# Antibody variants against a DinI-like protein

The target was a DinI-like family protein from Erwinia.

Target sequence: MRVDITLDRKHNLSKEALDDLRAELHRRVLTVFPATKVILRSAAVPAIEMAGFNLASDRETLNQILQEVLKLDPEADYGA

Starting antibody Fv: VH: QITLKESGPTLVKPTQTLTLTCTVSGFSLTDDGVHWIRQPPGKALEWLGVIFGGGIKNYNAAFMSRLTITKDNSKNQVVLTMNNMDPVDTATYYCARLDYYPFIIDYWGQGTLVTVSS VL: DIQMTQSPSSLSASVGDRVTITCKASQDIGKFLAWYQQKPGKAPKLLIYDATNLHTGVPDRFSGSGYGTDFTFTISSLQPEDIATYFCQQESLLPFTFGQGTKLEIK

The predicted pose of the binder on its target:
């Protein structure tokens, strides 16, 4: 299982802030889904990819984690 | 007020199955998780496992062959089942809440001492 | 599993003293360390989470610091009610693991 998140670099996060988000995301995701690879980067085109999360309930749980850690708008479309 | 309370037998014979119930109040089991943790007399705390609000479970590998955690959201109950008890399993057993924000173990039950002996 | 090594194992101090306890993780756990107070016959009480954050209702004489593998817990001015055993816990990686504890006594 893998979660790959690209944040919009226009948010202008410091390296320290990005590292903190990555660490918190990694901790929460692996506490729920222990065998998951978590990637967080900053680039021009934002995206979220969830590979190997085939159950709708698992994707929903993962989305809740992402919203809480990344402070995402729950009404926005962040992709698969 | 957030509370957790462990209940069940205090004496179990070797090879028997232990069943403990954690009854919660002040939060919903659909929202927050519950950990099971034990403390053998005079020793460090040992994490046993967790059940999350959505029902996903994770167990400590040292116990997973004989450990089951289940819950009933409508009864506010989380149940620990541990098979094939041994005198080394004598400990105080705690349930504790996983608070999803900031994702920590914050409130613990009072604990129940389970003695495993003939 | 991540091993948590705590020192000292016991400590005796006077009311008003500054008390320091250390905790070392066997691998990098970032900020994900908690400190608990446990009085005899009672459950652990959470004092500090994420290495530095005071839990709700905890007096500000308690503080924590550290990152990665080396962590410090401090009581700035020891009070009589602070007699307890103190534990660190890592919440970075399952299985969660605990230090052996520091027994704090008042002279």
């Amino acid at each position: 299982m893998r979660v790959d998140i690209t944040l919009d670099r226009k948010h202008n996060l410091s390296k320290e802030a990005l590292d903190d988000l990555r660490a918190e995301l990694h901790r929460r995701v692996l506490t729920v889904f222990p065998a998951t690879k978590v990637i967080l980067r900053s680039a021009a085109v934002p995206a979220i990819e969830m590979a190997g999360f085939n159950l709708a309930s698992d994707r929903e749980t993962l989305n809740q984690i992402l919203q809480e850690v990344l402070k995402l708008d729950p009404e926005a479309d962040y992709g698969a | 007020q957030i509370t957790l309370k462990e209940s069940g037998p205090t004496l179990v014979k070797p090879t028997q199955t232990l069943t403990l119930t954690c009854t919660v109040s002040g939060f919903s089991l659909t929202d927050d998780g519950v950990h099971w943790i034990r403390q053998p007399p005079g020793k460090a705390l040992e994490w046993l496992g967790v059940i999350f609000g959505g029902g996903i479970k994770n167990y400590n590998a040292a116990f997973m062959s004989r450990l089951t955690i289940t819950k009933d959201n409508s009864k506010n109950q989380v149940v620990l089942t541990m098979n094939n008890m041994d005198p080394v399993d004598t400990a105080t057993y705690y349930c504790a809440r996983l608070d999803y924000y900031p994702f920590i173990i914050d409130y613990w039950g009072q604990g129940t001492l389970v003695t495993v002996s003939s | 599993d991540i091993q948590m090594t705590q020192s000292p194992s016991s400590l005796s101090a006077s009311v008003g003293d500054r008390v320091t306890i250390t905790c070392k993780a066997s691998q990098d756990i970032g900020k994900f360390l908690a400190w608990y107070q446990q009085k005899p016959g009672k459950a652990p009480k959470l004092l500090i989470y994420d290495a530095t954050n005071l839990h709700t209702g905890v007096p500000d004489r308690f503080s924590g610091s550290g990152y990665g593998t080396d962590f410090t817990f401090t009581i700035s001015s020891l009070q009589p009610e602070d007699i307890a055993t103190y534990f660190c816990q890592q919440e970075s990686l399952l299985p969660f693991t605990f230090g052996q504890g520091t027994k704090l006594e008042i002279k």

Every structure and binding outcome here was computed, with no affinity measurement behind it.

## The CDR3 loops and their neighbours

The first candidate combined heavy P102L in CDR-H3 with light E91D in CDR-L3, numbering each chain sequentially. The starting antibody had no reliable pose, so the old residues' contacts were unknown. The predicted effect was strongly positive, making this the best design so far. Heavy L102 formed a backbone hydrogen bond to target R27, and light D91 a salt bridge to the same arginine. Replacing proline frees a backbone NH, and the shorter acid may have met R27 more comfortably, but neither substitution could be credited alone.

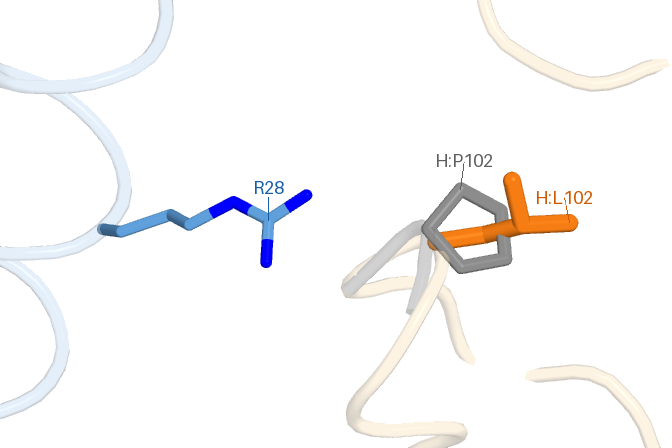
Heavy P102L near target R28, with the old side chain in gray, the new one in orange and the target in blue. Each close-up shows one of several predicted models, with close polar atoms joined by dashes; the text counts only contacts that most of the models share.

On that background came heavy N58M and light L93I. Heavy N58, in CDR-H2, had hydrogen-bonded to the backbone of target T31 and V32 and rested against P34, while light L93 had grazed target L30. The pair was predicted to be highly deleterious and was dropped. No dependable pose remained, perhaps because methionine cannot reproduce an amide's hydrogen bonds.

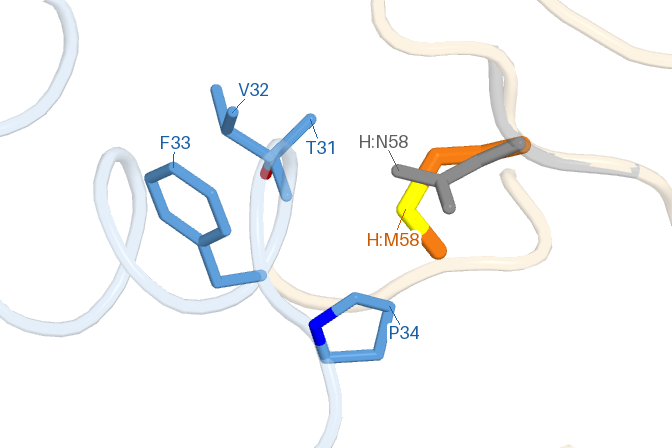
Heavy N58M, overlaid on the earlier pose, beside target T31 to P34.

Light F96Y added a hydroxyl to a CDR-L3 ring that had just brushed target T31. This candidate was a far poorer predicted binder, so phenylalanine stayed. Its placement became uncertain; so faint a contact did not explain that, though the hydroxyl may have lacked room or a partner.

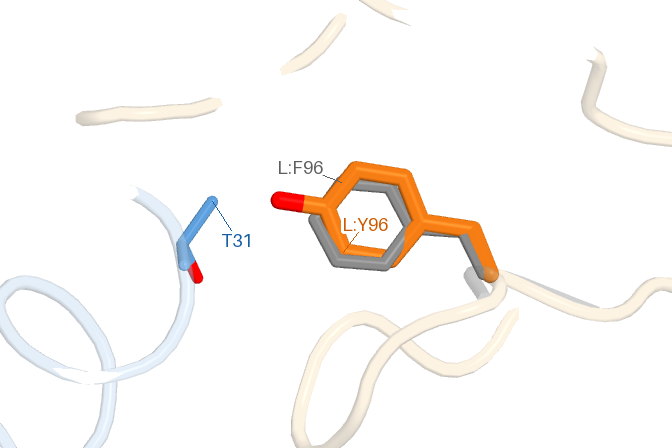
Light F96Y, overlaid on the earlier pose, beside target T31.

Next, light F32M accompanied light D91E. The CDR-L1 phenylalanine had lain across target A23, E24 and R27, and the aspartate had paired with R27. These substitutions were expected to hurt badly, and neither was kept. The complex could not be modelled with confidence, plausibly because two partners of one arginine had changed at once.

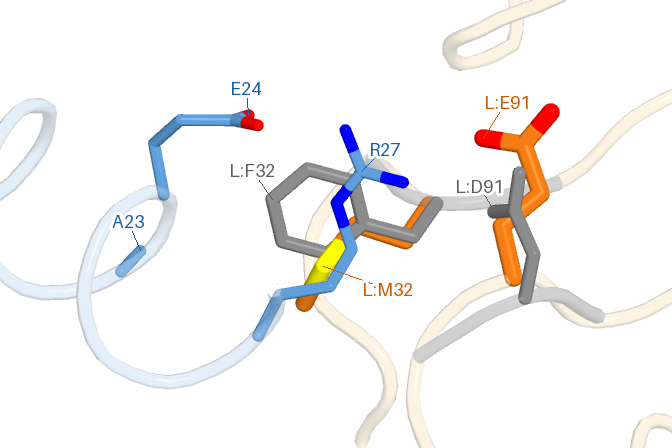
Light F32M and D91E, overlaid on the earlier pose, with target A23, E24 and R27.

Heavy N58R with light D91S altered both the amide that bonded to target T31 and V32 and the acid that held target R27. The predicted effect was negative, and the best design so far stood. Heavy R58 kept the V32 hydrogen bond and the P34 contact but lost the bond to T31, while light S91 scarcely reached R27. Either missing polar interaction could have accounted for the decline.

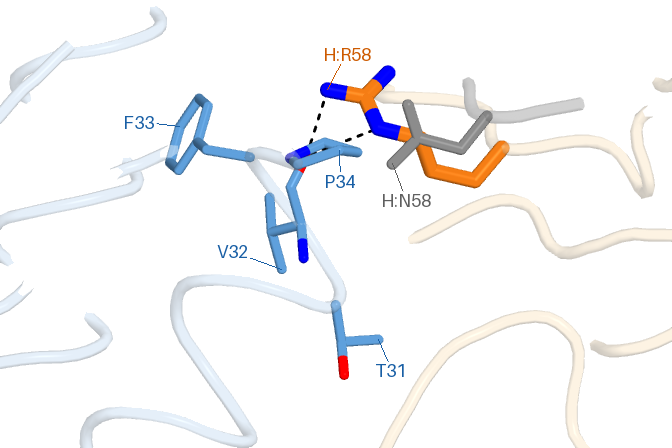
Heavy N58R with target T31, V32, F33 and P34.

Heavy Y101K replaced a CDR-H3 tyrosine that had leaned on target E68 and made a backbone hydrogen bond to target R28. It was predicted to be beneficial and was carried forward. The lysine retained that bond and gave up the E68 packing, so the contacts did not explain the gain. A positive charge near the glutamate might have helped, although no salt bridge appeared.

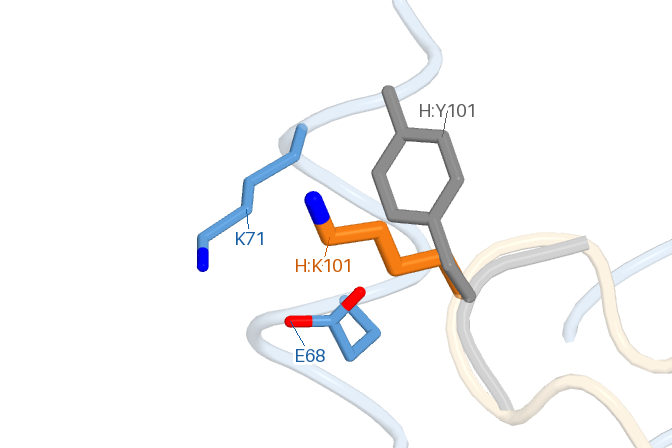
Heavy Y101K with target E68 and K71.

## Along the target helix, from A23 to the P34 loop

The next candidate carried heavy N58W and light L94T. The asparagine had bonded to the backbone at the end of the target helix, and the CDR-L3 leucine had sat against target T31. The result was a much poorer predicted binder and was set aside. It had no trustworthy pose. A bulky indole may have crowded the helix end, or threonine may have offered too little nonpolar surface.

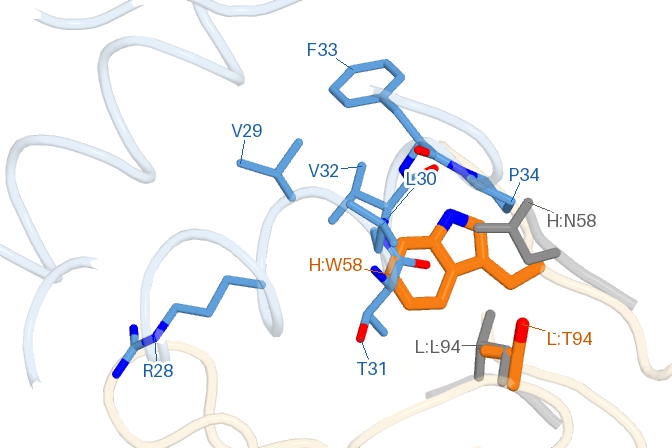
Heavy N58W and light L94T, superimposed on the earlier pose, with target R28 to P34.

Heavy N58W was also paired with light S92Q, changing the same backbone-binding amide along with a CDR-L3 serine that had only skimmed target R27. The predicted effect was sharply negative, and both were discarded. Again the pose was unresolved. Tryptophan was the shared suspect, though it was never tested alone.

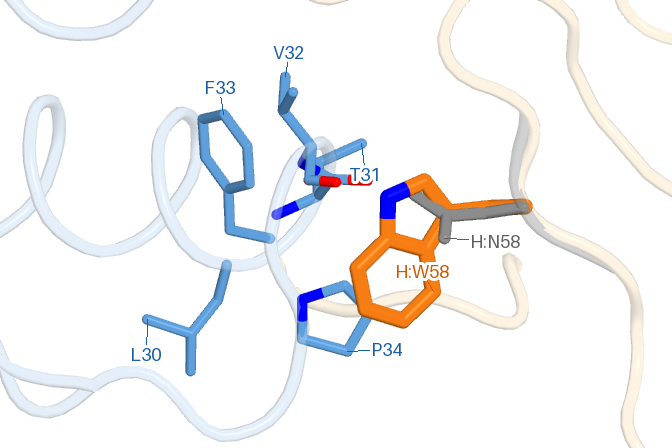
Heavy N58W, superimposed on the earlier pose, with target L30 to P34.

Light L94N, by itself, exchanged the leucine against target T31 for a polar residue of similar size. It was expected to hurt greatly, so leucine remained. The asparagine lost T31 and made only glancing contact with target P34. This suggested a need for nonpolar packing, consistent with the earlier threonine candidate.

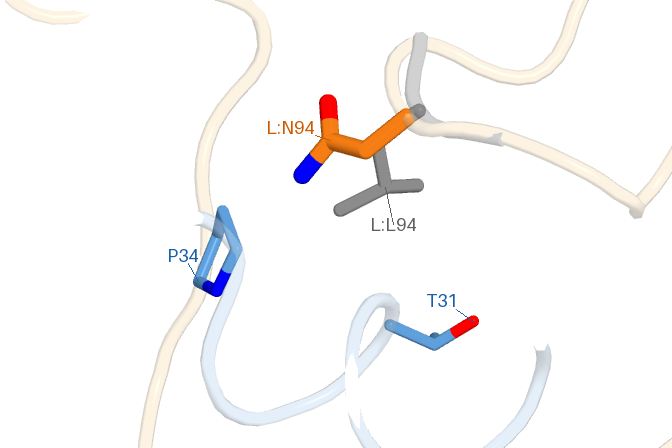
Light L94N with target T31 and P34.

Light F32D put an acid where the ring had covered target A23, E24 and R27. It was predicted to be severely deleterious and was not adopted. No convincing pose emerged. Lost packing was a likely cause, possibly compounded by repulsion from E24.

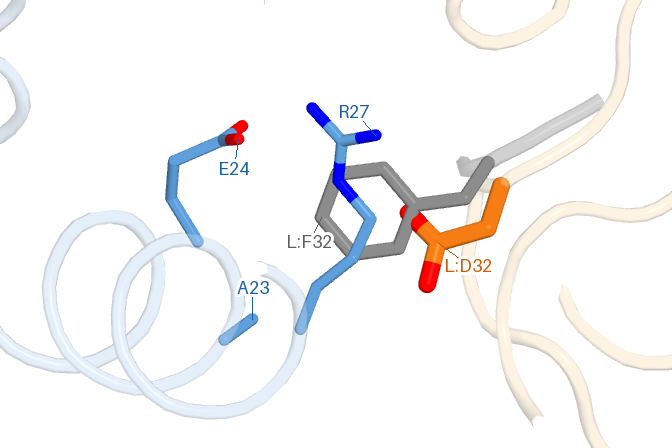
Light F32D, superimposed on the earlier pose, with target A23, E24 and R27.

Light F32V offered those same three target residues a small, branched hydrocarbon. This too was a far poorer predicted binder, and the ring stayed. The antibody again lacked a reliable placement. Together with the aspartate and methionine candidates, this implied that hydrophobicity was insufficient and that the broad aromatic face mattered.

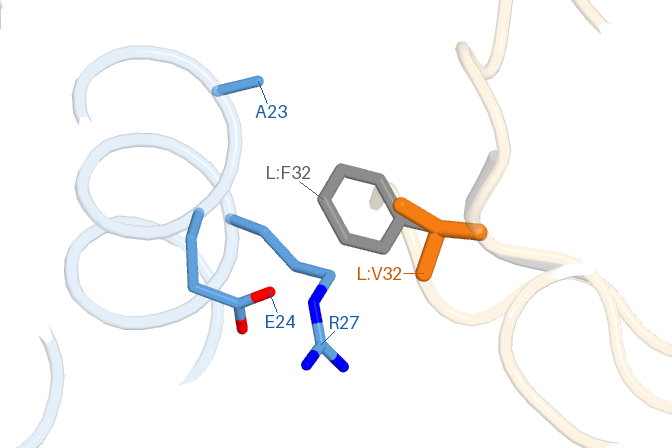
Light F32V, superimposed on the earlier pose, facing target A23, E24 and R27.

In CDR-H2, heavy F52I came with heavy I56Y. The phenylalanine had contacted target T31 and V32, and the isoleucine target V32, F33 and T61. Their joint predicted effect was strongly negative, and neither went forward. Heavy Y56 kept its neighbours and added packing and a hydrogen bond with target D58. However, heavy I52 lost T31, and the unchanged heavy N58 lost its bond to the V32 backbone. The new bond apparently could not offset a looser hold on the helix end.

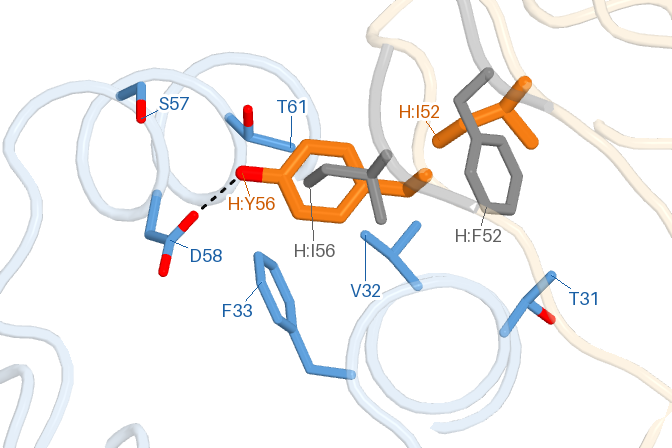
Heavy F52I and I56Y with target T31, V32, F33, D58 and T61.

Heavy N58I changed only the asparagine that bonded to target T31 and V32. It was predicted to be very deleterious, leaving the best design so far unchanged. The pose could no longer be trusted. Isoleucine's side chain cannot form hydrogen bonds, so this was the clearest sign that the amide's bonds mattered.

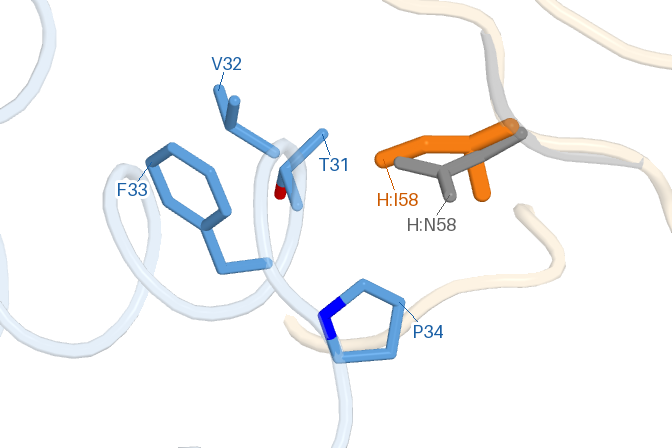
Heavy N58I, superimposed on the earlier pose, with target T31 to P34.

## CDR-H3 and the surrounding loops

Heavy F103H was combined with light D91E. Heavy F103 had made a backbone hydrogen bond to target R27 and nestled against R27, R28 and T31, while light D91 had supplied the salt bridge to R27. The pair was expected to hurt considerably and was dropped. No firm pose was found. A more polar ring or a longer acid could each have disturbed the fit around R27.

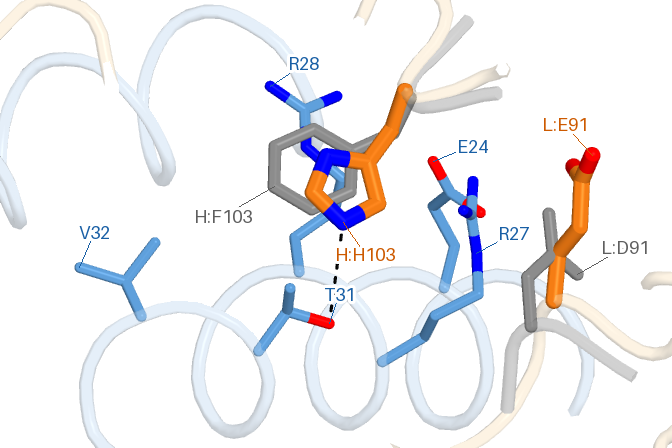
Heavy F103H and light D91E with target E24, R27, R28, T31 and V32.

Another candidate joined heavy Y100W to light G30H. The tyrosine had made a backbone hydrogen bond to target R28, and the CDR-L1 glycine had no consistent target contact. This was a better predicted binder and became the best design so far. Heavy W100 preserved the bond and reached target V32 and I65, light H30 met target A23, and heavy F103 gained contact with V32. Broader packing probably helped, though the two contributions could not be separated.

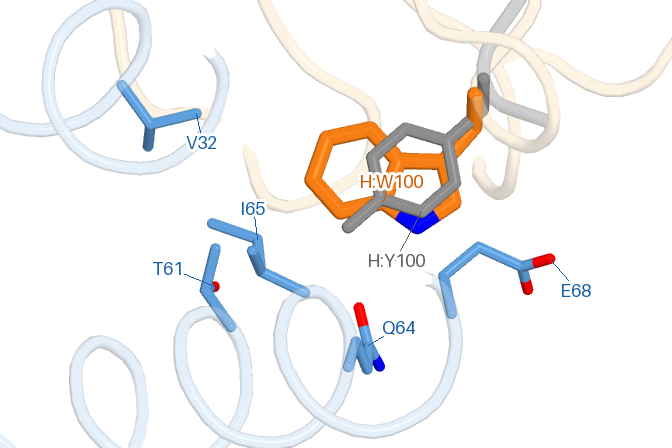
Heavy Y100W with target V32, T61, Q64, I65 and E68.

Heavy F103D then replaced the ring lying against target R27, R28, T31 and V32. The predicted effect was large and negative, so phenylalanine was retained. The model gave no assured pose. Despite two nearby arginines, a negative charge apparently could not stand in for a large nonpolar surface, a reading that also fitted the histidine candidate.

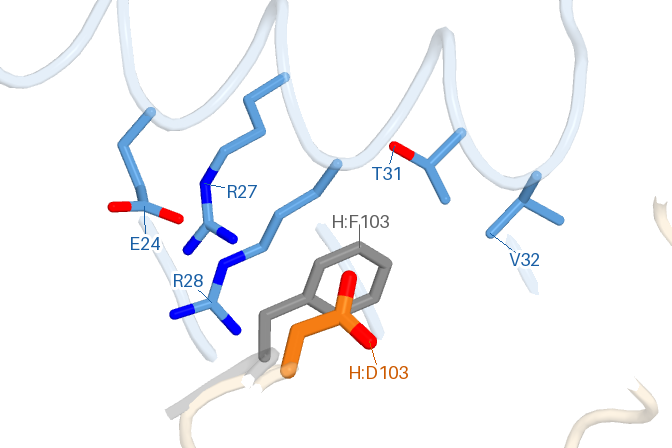
Heavy F103D, overlaid on the earlier pose, with target E24, R27, R28, T31 and V32.

Heavy N58R with light S92D changed the amide at target T31 and V32 and the serine at the fringe of target R27. This candidate was a much poorer predicted binder and was not kept. Unlike the earlier one with heavy R58, it had no reliable pose. Arginine probably matched the helix end poorly, but the accompanying substitution and the background also differed.

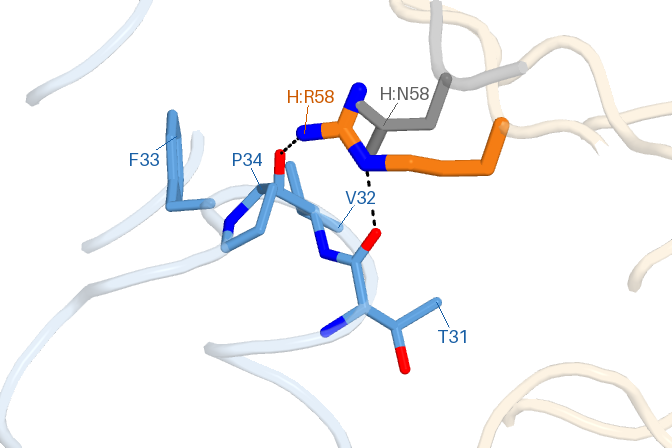
Heavy N58R beside target T31, V32, F33 and P34.

## The whole interface

The best design overall carried heavy Y100W, Y101K and P102L with light G30H and E91D. It was a far better predicted binder than the start, with a confidently modelled interface.

Final sequence: VH: QITLKESGPTLVKPTQTLTLTCTVSGFSLTDDGVHWIRQPPGKALEWLGVIFGGGIKNYNAAFMSRLTITKDNSKNQVVLTMNNMDPVDTATYYCARLDWKLFIIDYWGQGTLVTVSS VL: DIQMTQSPSSLSASVGDRVTITCKASQDIHKFLAWYQQKPGKAPKLLIYDATNLHTGVPDRFSGSGYGTDFTFTISSLQPEDIATYFCQQDSLLPFTFGQGTKLEIK

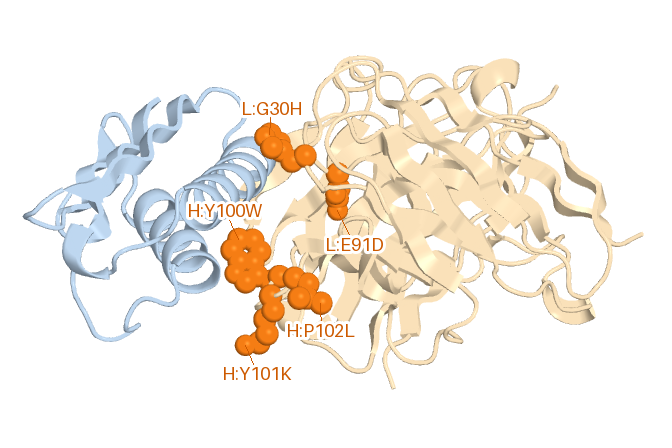
The final complex, with the target in pale blue, the antibody in pale orange and side chains that differ from the start as orange spheres.

The predictions favored a binder built around target R27 and R28, with backbone hydrogen bonds from heavy positions 100 to 103 and a salt bridge from aspartate at light 91. Within that heavy loop, they preferred lysine to tyrosine at 101 and phenylalanine at 103. Tryptophan at heavy 100, leucine at heavy 102, histidine at light 30 and the light 91 aspartate were supported only through paired substitutions.

Along the helix, the predictions favored phenylalanine at light 32 and nonpolar packing around target T31 and V32 from heavy F52 and I56 and light L94 and F96. At the helix end, they favored asparagine at heavy 58 to bond with the target backbone. They argued against replacing that amide, shrinking the contacting rings or making them acidic, and adding polarity to the side chains around target T31.